# Editing a nanobody against Caenorhabditis LAMTOR5

Target, late endosomal/lysosomal adaptor and MAPK and MTOR activator 5: MEAKLNQNIQKMMTHVGANGVCVADINGLPMISKGNLDSRIAASSTLMMSDARNFSNSTKNENPIITLHSTNGSKLTIVNKLGETVTLHSK

Starting nanobody: QVQLAESGGGLVQPGGSLRLSCSASGGTYSILFMGWYRQAPGKQRELVASILWYMDEITNYADSVKGRFTISRDNVEKRVYLEMNNLKPEDTAVYYCNADSLYGEYWGQGTQVTVSS

Structure prediction before any mutation:
């Protein structure tokens, strides 16, 4: 399981072009971090996702997706996948 | 859990165009990204194009197809497309749809694309 997670995150970085990825468990503890994202982002991303649910009026499909745009043009994307919070840094 | 089905392959002359489609069903909410790969006879499977599933167009292309191929998605229909223009004999291959989640990797059955006179 850890090896498969590591493989899929590495594939995301090389094939999709993510510069960094951090995956947090349901409690906000870091499971893996790679590239330019530090494991310390795990708790913040989880809290942001928890708070963002207060803005969602739809229960149909999915949790909200958070995108933070930097002034240098890069992006942080935060999604929840089956209770785990994935944070992705991209250009 | 995730099932992928490709369509749109076929025989086309050099310079022609094809549009491949991949439909995803099952546990699609788990998908993080999708891509198109191809495998020519006697060669290894290679990435053609990829896209982040739930985001604005974060895409990547192999150098050999840049400017000729376009990957796109339709979130409503749960489909990913590969629009292939100005096809060359070197593009002849079986094209596979791929989807990845945090722990899973899923592939379609493949669709043959043949570019020949």

The site spans a helical face of the target, including Asn8, Lys11, Met12 and His15, and strands carrying Lys75, Lys81 and Glu84. Numbering is sequential along each chain, without an antibody scheme. Edited residues belong to the binder, and their partners to the target. All structures and binding changes here are computed, not measured.

Each mutant is built on and compared with the running best, initially the starting nanobody.

## 1. Glu57→Ser

Glu57, in CDR2, has no steady partner. Does Glu57→Ser leave binding unchanged?

Prediction: No, binding falls sharply.

No reliable pose emerges, and the original contacts do not explain why.

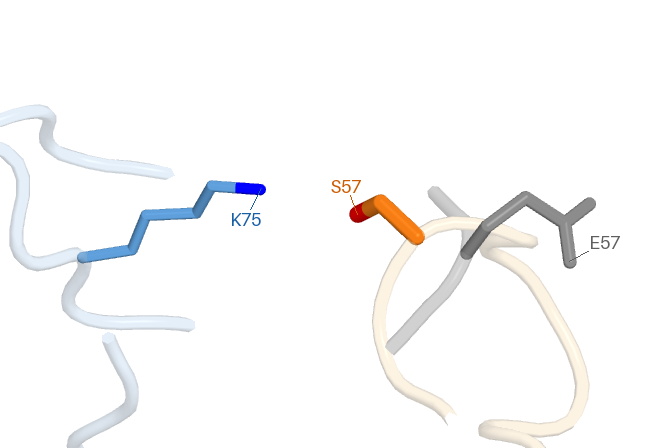
Glu57→Ser near target Lys75, overlaid on the starting pose, with the old side chain gray, the new orange and target residues blue. Dashes in these pictures mark polar contacts in a single prediction; a bond that most other predictions lack is treated as absent in the text.

## 2. Phe33→Met/Tyr103→Trp

Phe33 (CDR1) rests against target Lys11, Met12 and Val16. Tyr103 (CDR3) contacts Met1 and Leu5 and hydrogen-bonds to Glu84. Is this pair likely to make the binder stickier?

Prediction: No, likely far less sticky.

The placement becomes uncertain. Methionine lacks the flat ring and tryptophan the hydroxyl, so either could be responsible.

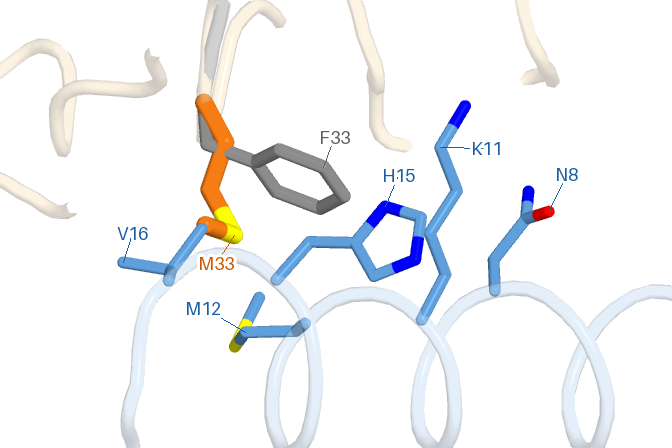
Phe33→Met overlaid on the starting pose, near target Lys11, Met12 and Val16.

## 3. Asn98→Ser/Leu102→Val

In CDR3, Asn98 hydrogen-bonds to target Lys11. Leu102 contacts Leu5, Glu84 and Val86, and its backbone bonds to Asn8. Should we expect these edits to boost binding?

Prediction: No, expect a steep decline.

There is no dependable pose. Both replacements are shorter and may fail to reach their partners.

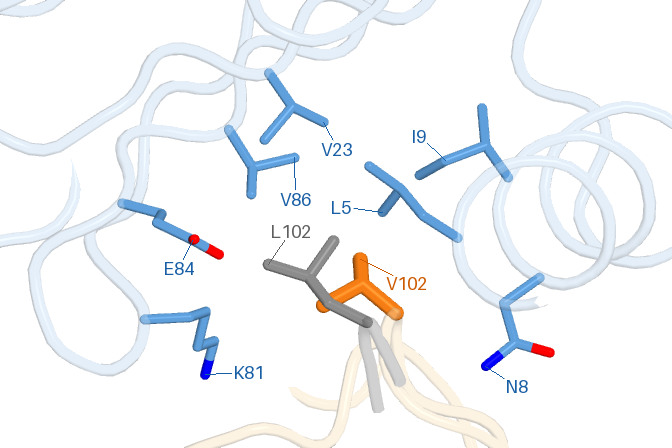
Leu102→Val overlaid on the starting pose, near target Leu5, Glu84 and Val86.

## 4. Glu57→Ser/Gly104→Ser

Glu57 lacks a partner, while Gly104 (CDR3) makes a backbone hydrogen bond to target Asn8. Does this pair reduce affinity?

Prediction: No, it raises it, and this mutant becomes the running best.

Ser57 hydrogen-bonds to Lys75, and Ser104 keeps the Asn8 bond. Since Ser57 alone fares badly, Ser104 makes the difference in this background, perhaps by restraining a loop that glycine leaves flexible.

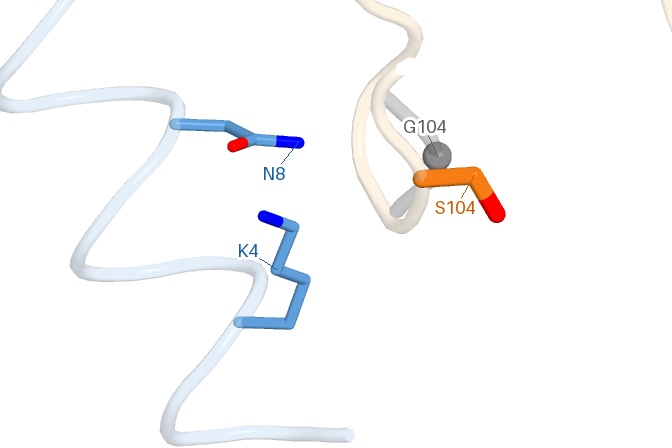
Gly104→Ser beside target Lys4 and Asn8.

## 5. Asp100→Asn

Asp100 (CDR3) lies against target Lys11 and forms a salt bridge with it. For binding, is Asp100→Asn an upgrade or a downgrade?

Prediction: An upgrade, and the edit is carried forward.

Asn100 keeps the packing and hydrogen-bonds to Lys11. Binder Met55 gains contact with Thr67, while binder Glu105 loses a salt bridge to Lys4. With Glu105 already pairing with Lys11, a neutral amide may serve better, being cheaper to strip of water.

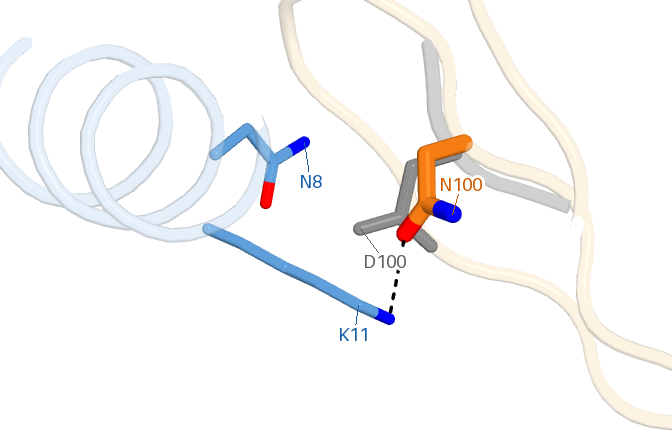
Asp100→Asn beside target Asn8 and Lys11.

## 6. Met55→Asp

Met55 (CDR2) lies against target Thr67 and Thr77. Which direction does binding move with Met55→Asp?

Prediction: Nowhere; it stays roughly flat, and the edit is set aside.

Asp55 trades that packing for a salt bridge to Lys75, apparently an even exchange.

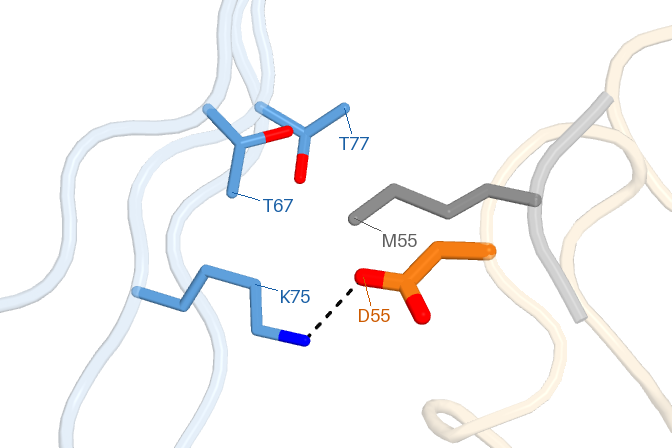
Met55→Asp near target Thr67, Lys75 and Thr77.

## 7. Tyr103→Leu/Ser104→Gly

Tyr103 touches target Met1, Leu5 and Glu84, and Ser104's backbone bonds to Asn8. Does this pair leave binding unchanged?

Prediction: No, binding drops a long way.

No trustworthy pose results. Leucine cannot supply tyrosine's hydrogen bond to Glu84, and glycine may loosen the loop, but their effects cannot be separated.

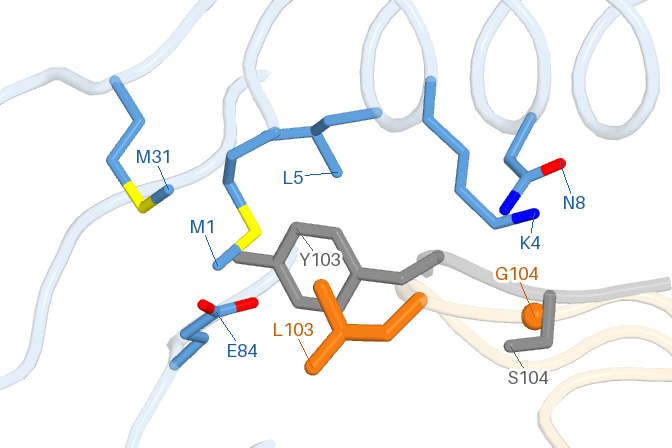
Tyr103→Leu/Ser104→Gly near target Met1, Leu5, Asn8 and Glu84.

## 8. Leu32→Tyr/Ser104→Thr

Leu32 (CDR1) sits against target Met12 and Lys81, and Ser104 bonds to Asn8. Are these edits likely to make the binder stickier?

Prediction: No, likely much less sticky.

Tyr32 adds contact with Val86, but Thr104 only grazes Asn8. Elsewhere, contacts around target His15 and Val16 reshuffle. The larger ring or the branched threonine may push the binder out of register.

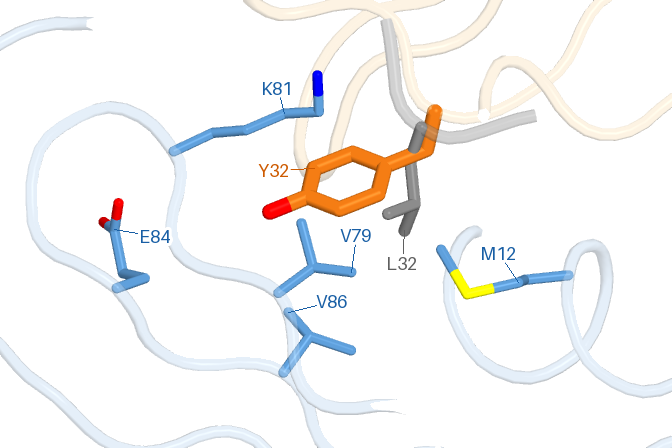
Leu32→Tyr near target Met12, Lys81 and Val86.

## 9. Tyr54→Ala/Met55→Asp

Tyr54 (CDR2) covers target Ile65, Val79 and Lys81, and Met55 touches Thr67 and Thr77. Should we expect this pair to boost binding?

Prediction: Yes, a boost is likely, and both edits join the running best.

Ala54 touches only Ile65, Asp55 pairs with Lys75, and binder Leu32 now reaches Val86. Asp55 alone changes little, which points to Ala54, at least in this pairing. Removing bulk may let the binder settle closer.

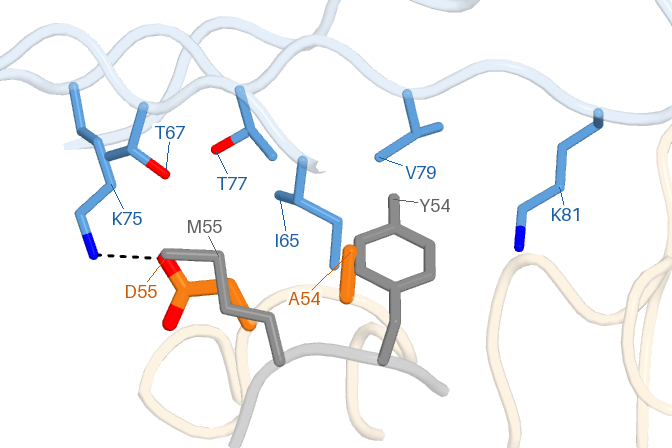
Tyr54→Ala/Met55→Asp near target Ile65, Lys75, Val79 and Lys81.

## 10. Tyr103→Gly

Tyr103 packs against target Met1 and Leu5 and hydrogen-bonds to Glu84. Does Tyr103→Gly reduce affinity?

Prediction: Yes, it reduces it greatly.

Gly103 merely brushes Lys4 and Asn8. This lone edit suggests that tyrosine is an anchor, offering a ring to nonpolar neighbors and a hydroxyl to the acid.

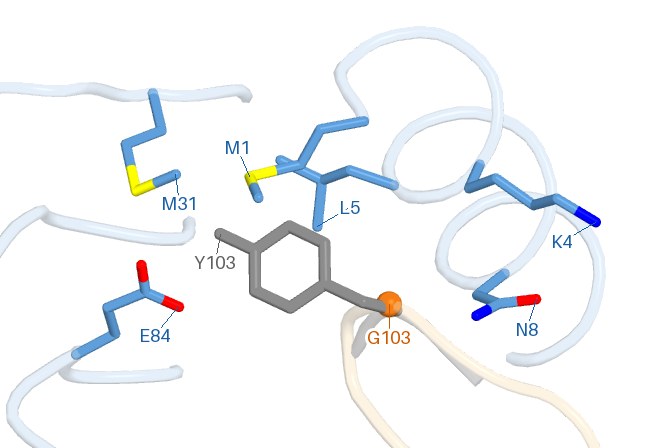
Tyr103→Gly near target Met1, Leu5 and Glu84.

## 11. Ser50→Asn/Asn98→Tyr

Ser50 (CDR2) hydrogen-bonds to the backbone of target His15, and Asn98 to Lys11. For binding, is this mutant an upgrade or a downgrade?

Prediction: A large downgrade.

Both replacements keep those bonds, and Asn50 also packs against His15. However, binder Asn100 switches from Lys11 to Asn8, and binder Ser104 loses its Asn8 bond. Added bulk probably disturbs CDR3's fit along the helix.

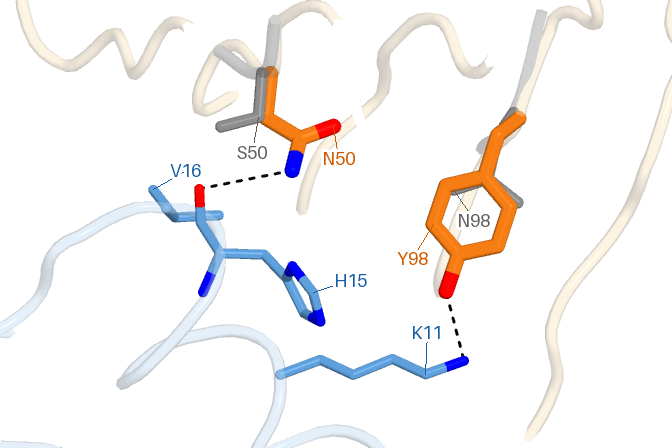
Ser50→Asn/Asn98→Tyr near target Lys11, His15 and Val16.

## 12. Ile58→Leu/Leu102→Glu

Ile58 (CDR2) skims the target around Val16 and Ser90. Leu102 nestles among Leu5, Val23, Glu84 and Val86. Which direction does binding move with these edits?

Prediction: Downward.

Leu58 packs against Val16 and Ser90. Glu102 loses Val23 and brings a negative charge close to Glu84 in a largely nonpolar pocket. Repulsion is a plausible cause, though this edit is not tested alone.

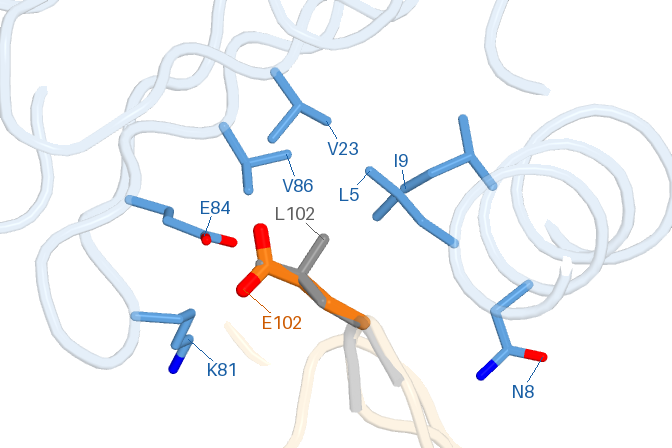
Leu102→Glu near target Leu5, Val23, Glu84 and Val86.

## 13. Ala54→Ile

Ala54 touches only target Ile65. Does Ala54→Ile leave binding unchanged?

Prediction: No, binding goes down.

Ile54 adds contact with Val79, but binder Leu32 loses Val86. As with tyrosine, a bigger side chain here may prop the surfaces apart.

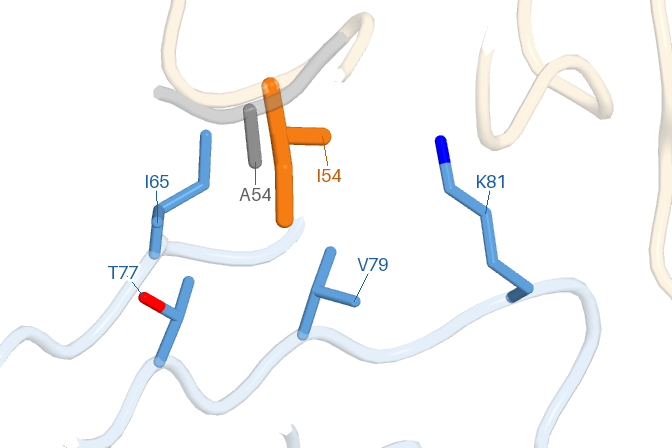
Ala54→Ile beside target Ile65 and Val79.

## 14. Ser104→Glu

Ser104 bonds to target Asn8 through its backbone. Is Ser104→Glu likely to make the binder stickier?

Prediction: No, likely about the same, so serine stays.

Glu104 keeps that bond and adds a salt bridge to Lys4. Water may compete well enough for these charges to cancel any gain.

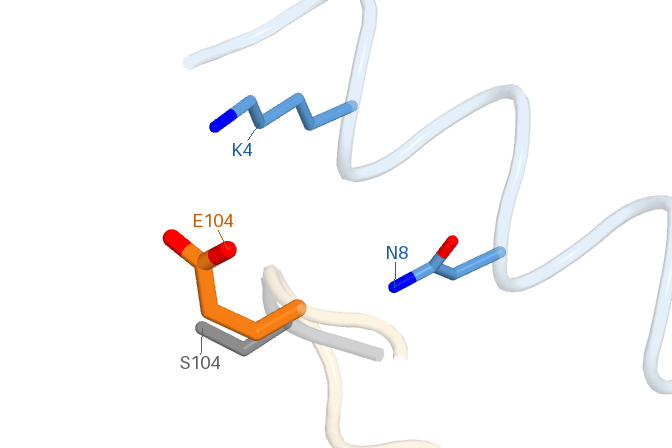
Ser104→Glu beside target Lys4 and Asn8.

## 15. Leu52→Tyr/Asn98→Trp

Leu52 (CDR2) lightly touches target Met12, Thr77 and Leu88, and Asn98 bonds to Lys11. Should we expect this pair to boost binding?

Prediction: No, expect a decline.

Tyr52 packs against Met12, Val16, Thr77 and Leu88, while Trp98 gives up Lys11 for His15. Binder Asn100 again leaves Lys11, and Ser104 loses Asn8. The echo of mutant 11 suggests that a large ring at 98 disrupts CDR3, although neither mutant isolates it.

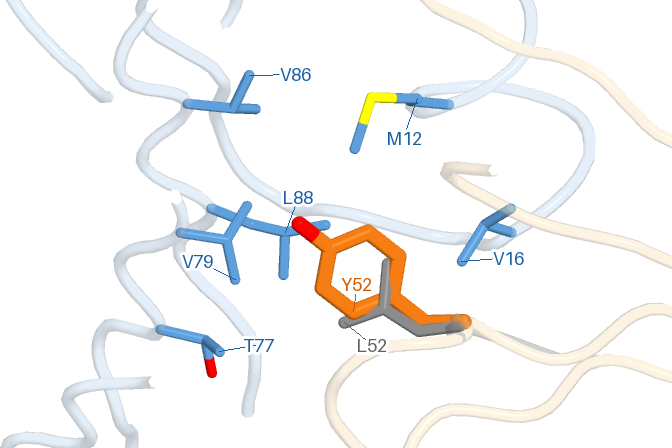
Leu52→Tyr near target Met12, Val16, Thr77 and Leu88.

## 16. Ala54→Tyr/Ser57→Thr

Ala54 touches target Ile65, and Ser57 hydrogen-bonds to Lys75. Does this pair reduce affinity?

Prediction: Yes, it reduces it.

Thr57 keeps its bond. Tyr54 regains Val79 and Lys81, even hydrogen-bonding to the latter, but binder Leu32 again loses Val86. Bulk at 54 is the likelier cause, given mutant 13.

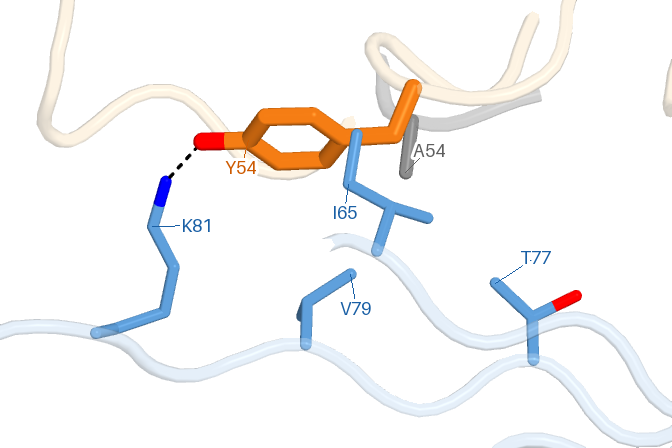
Ala54→Tyr near target Ile65, Val79 and Lys81.

## 17. Tyr29→His/Ser57→Gln

Tyr29 (CDR1) makes a backbone hydrogen bond to target Lys81, and Ser57 bonds to Lys75. For binding, is this mutant an upgrade or a downgrade?

Prediction: Neither; it is a sideways move and is not kept.

His29 preserves the backbone bond, which needs no particular side chain. Gln57 has no steady partner, suggesting that Ser57's bond is dispensable here, perhaps because binder Asp55 also engages Lys75.

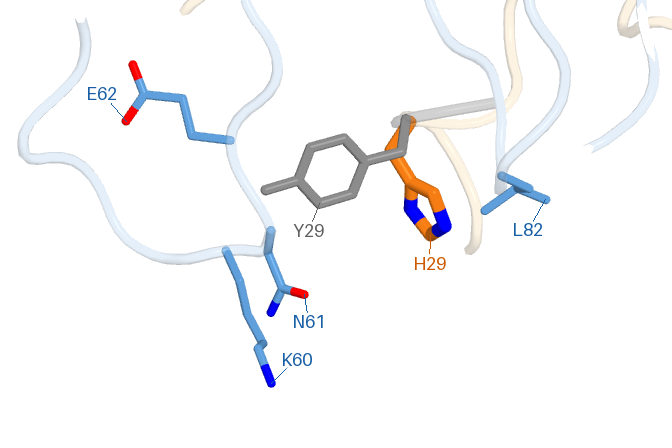
Tyr29→His near target Lys60, Asn61, Glu62 and Leu82.

## 18. Trp53→Arg/Ile58→Leu

In CDR2, Trp53 grazes target Lys81, and Ile58 skims Val16, Leu88 and Ser90. Which direction does binding move with these edits?

Prediction: Downward.

Leu58 packs more closely against those residues, Arg53 finds no steady partner, and binder Leu32 loses Val86. Arginine may be unwelcome near Lys81, but Leu58 also appears in mutant 12, so blame remains uncertain.

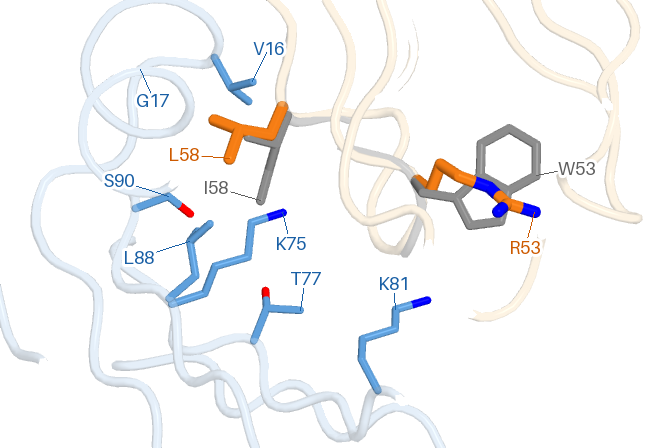
Trp53→Arg/Ile58→Leu near target Val16, Lys81, Leu88 and Ser90.

## The final design and what the target favors

The overall best is mutant 9, carrying Tyr54→Ala/Met55→Asp/Glu57→Ser/Asp100→Asn/Gly104→Ser. It is predicted to bind far better than the starting nanobody, with a confidently modelled interface.

Final sequence: QVQLAESGGGLVQPGGSLRLSCSASGGTYSILFMGWYRQAPGKQRELVASILWADDSITNYADSVKGRFTISRDNVEKRVYLEMNNLKPEDTAVYYCNANSLYSEYWGQGTQVTVSS

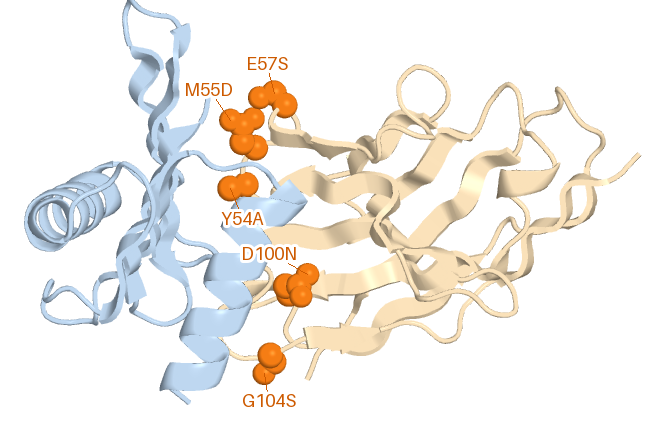
The final complex, with the target pale blue, the binder pale orange and side chains that differ from the start as orange spheres.

The predictions favor a CDR3 fitted closely to the target's helix. That means tyrosine at 103 for Met1, Leu5 and Glu84, nonpolar leucine at 102, and compact amides at 98 and 100 for Lys11. Serine or glutamate at 104 preserves the backbone bond to Asn8, while binder Glu105 pairs with Lys4 and Lys11.

The binder's nonpolar Leu32 and Phe33 cover target Met12, and its Tyr37, Leu47, Ser50 and Asn60 surround His15. Against the strands, the predictions favor small alanine at 54, with Asp55 and Ser57 facing Lys75.

They argue against bulk at 54 and losing Tyr103 and, less firmly, against large rings at 98 or an acid at 102. Extra contacts bring no reliable predicted gain, especially when they displace existing ones.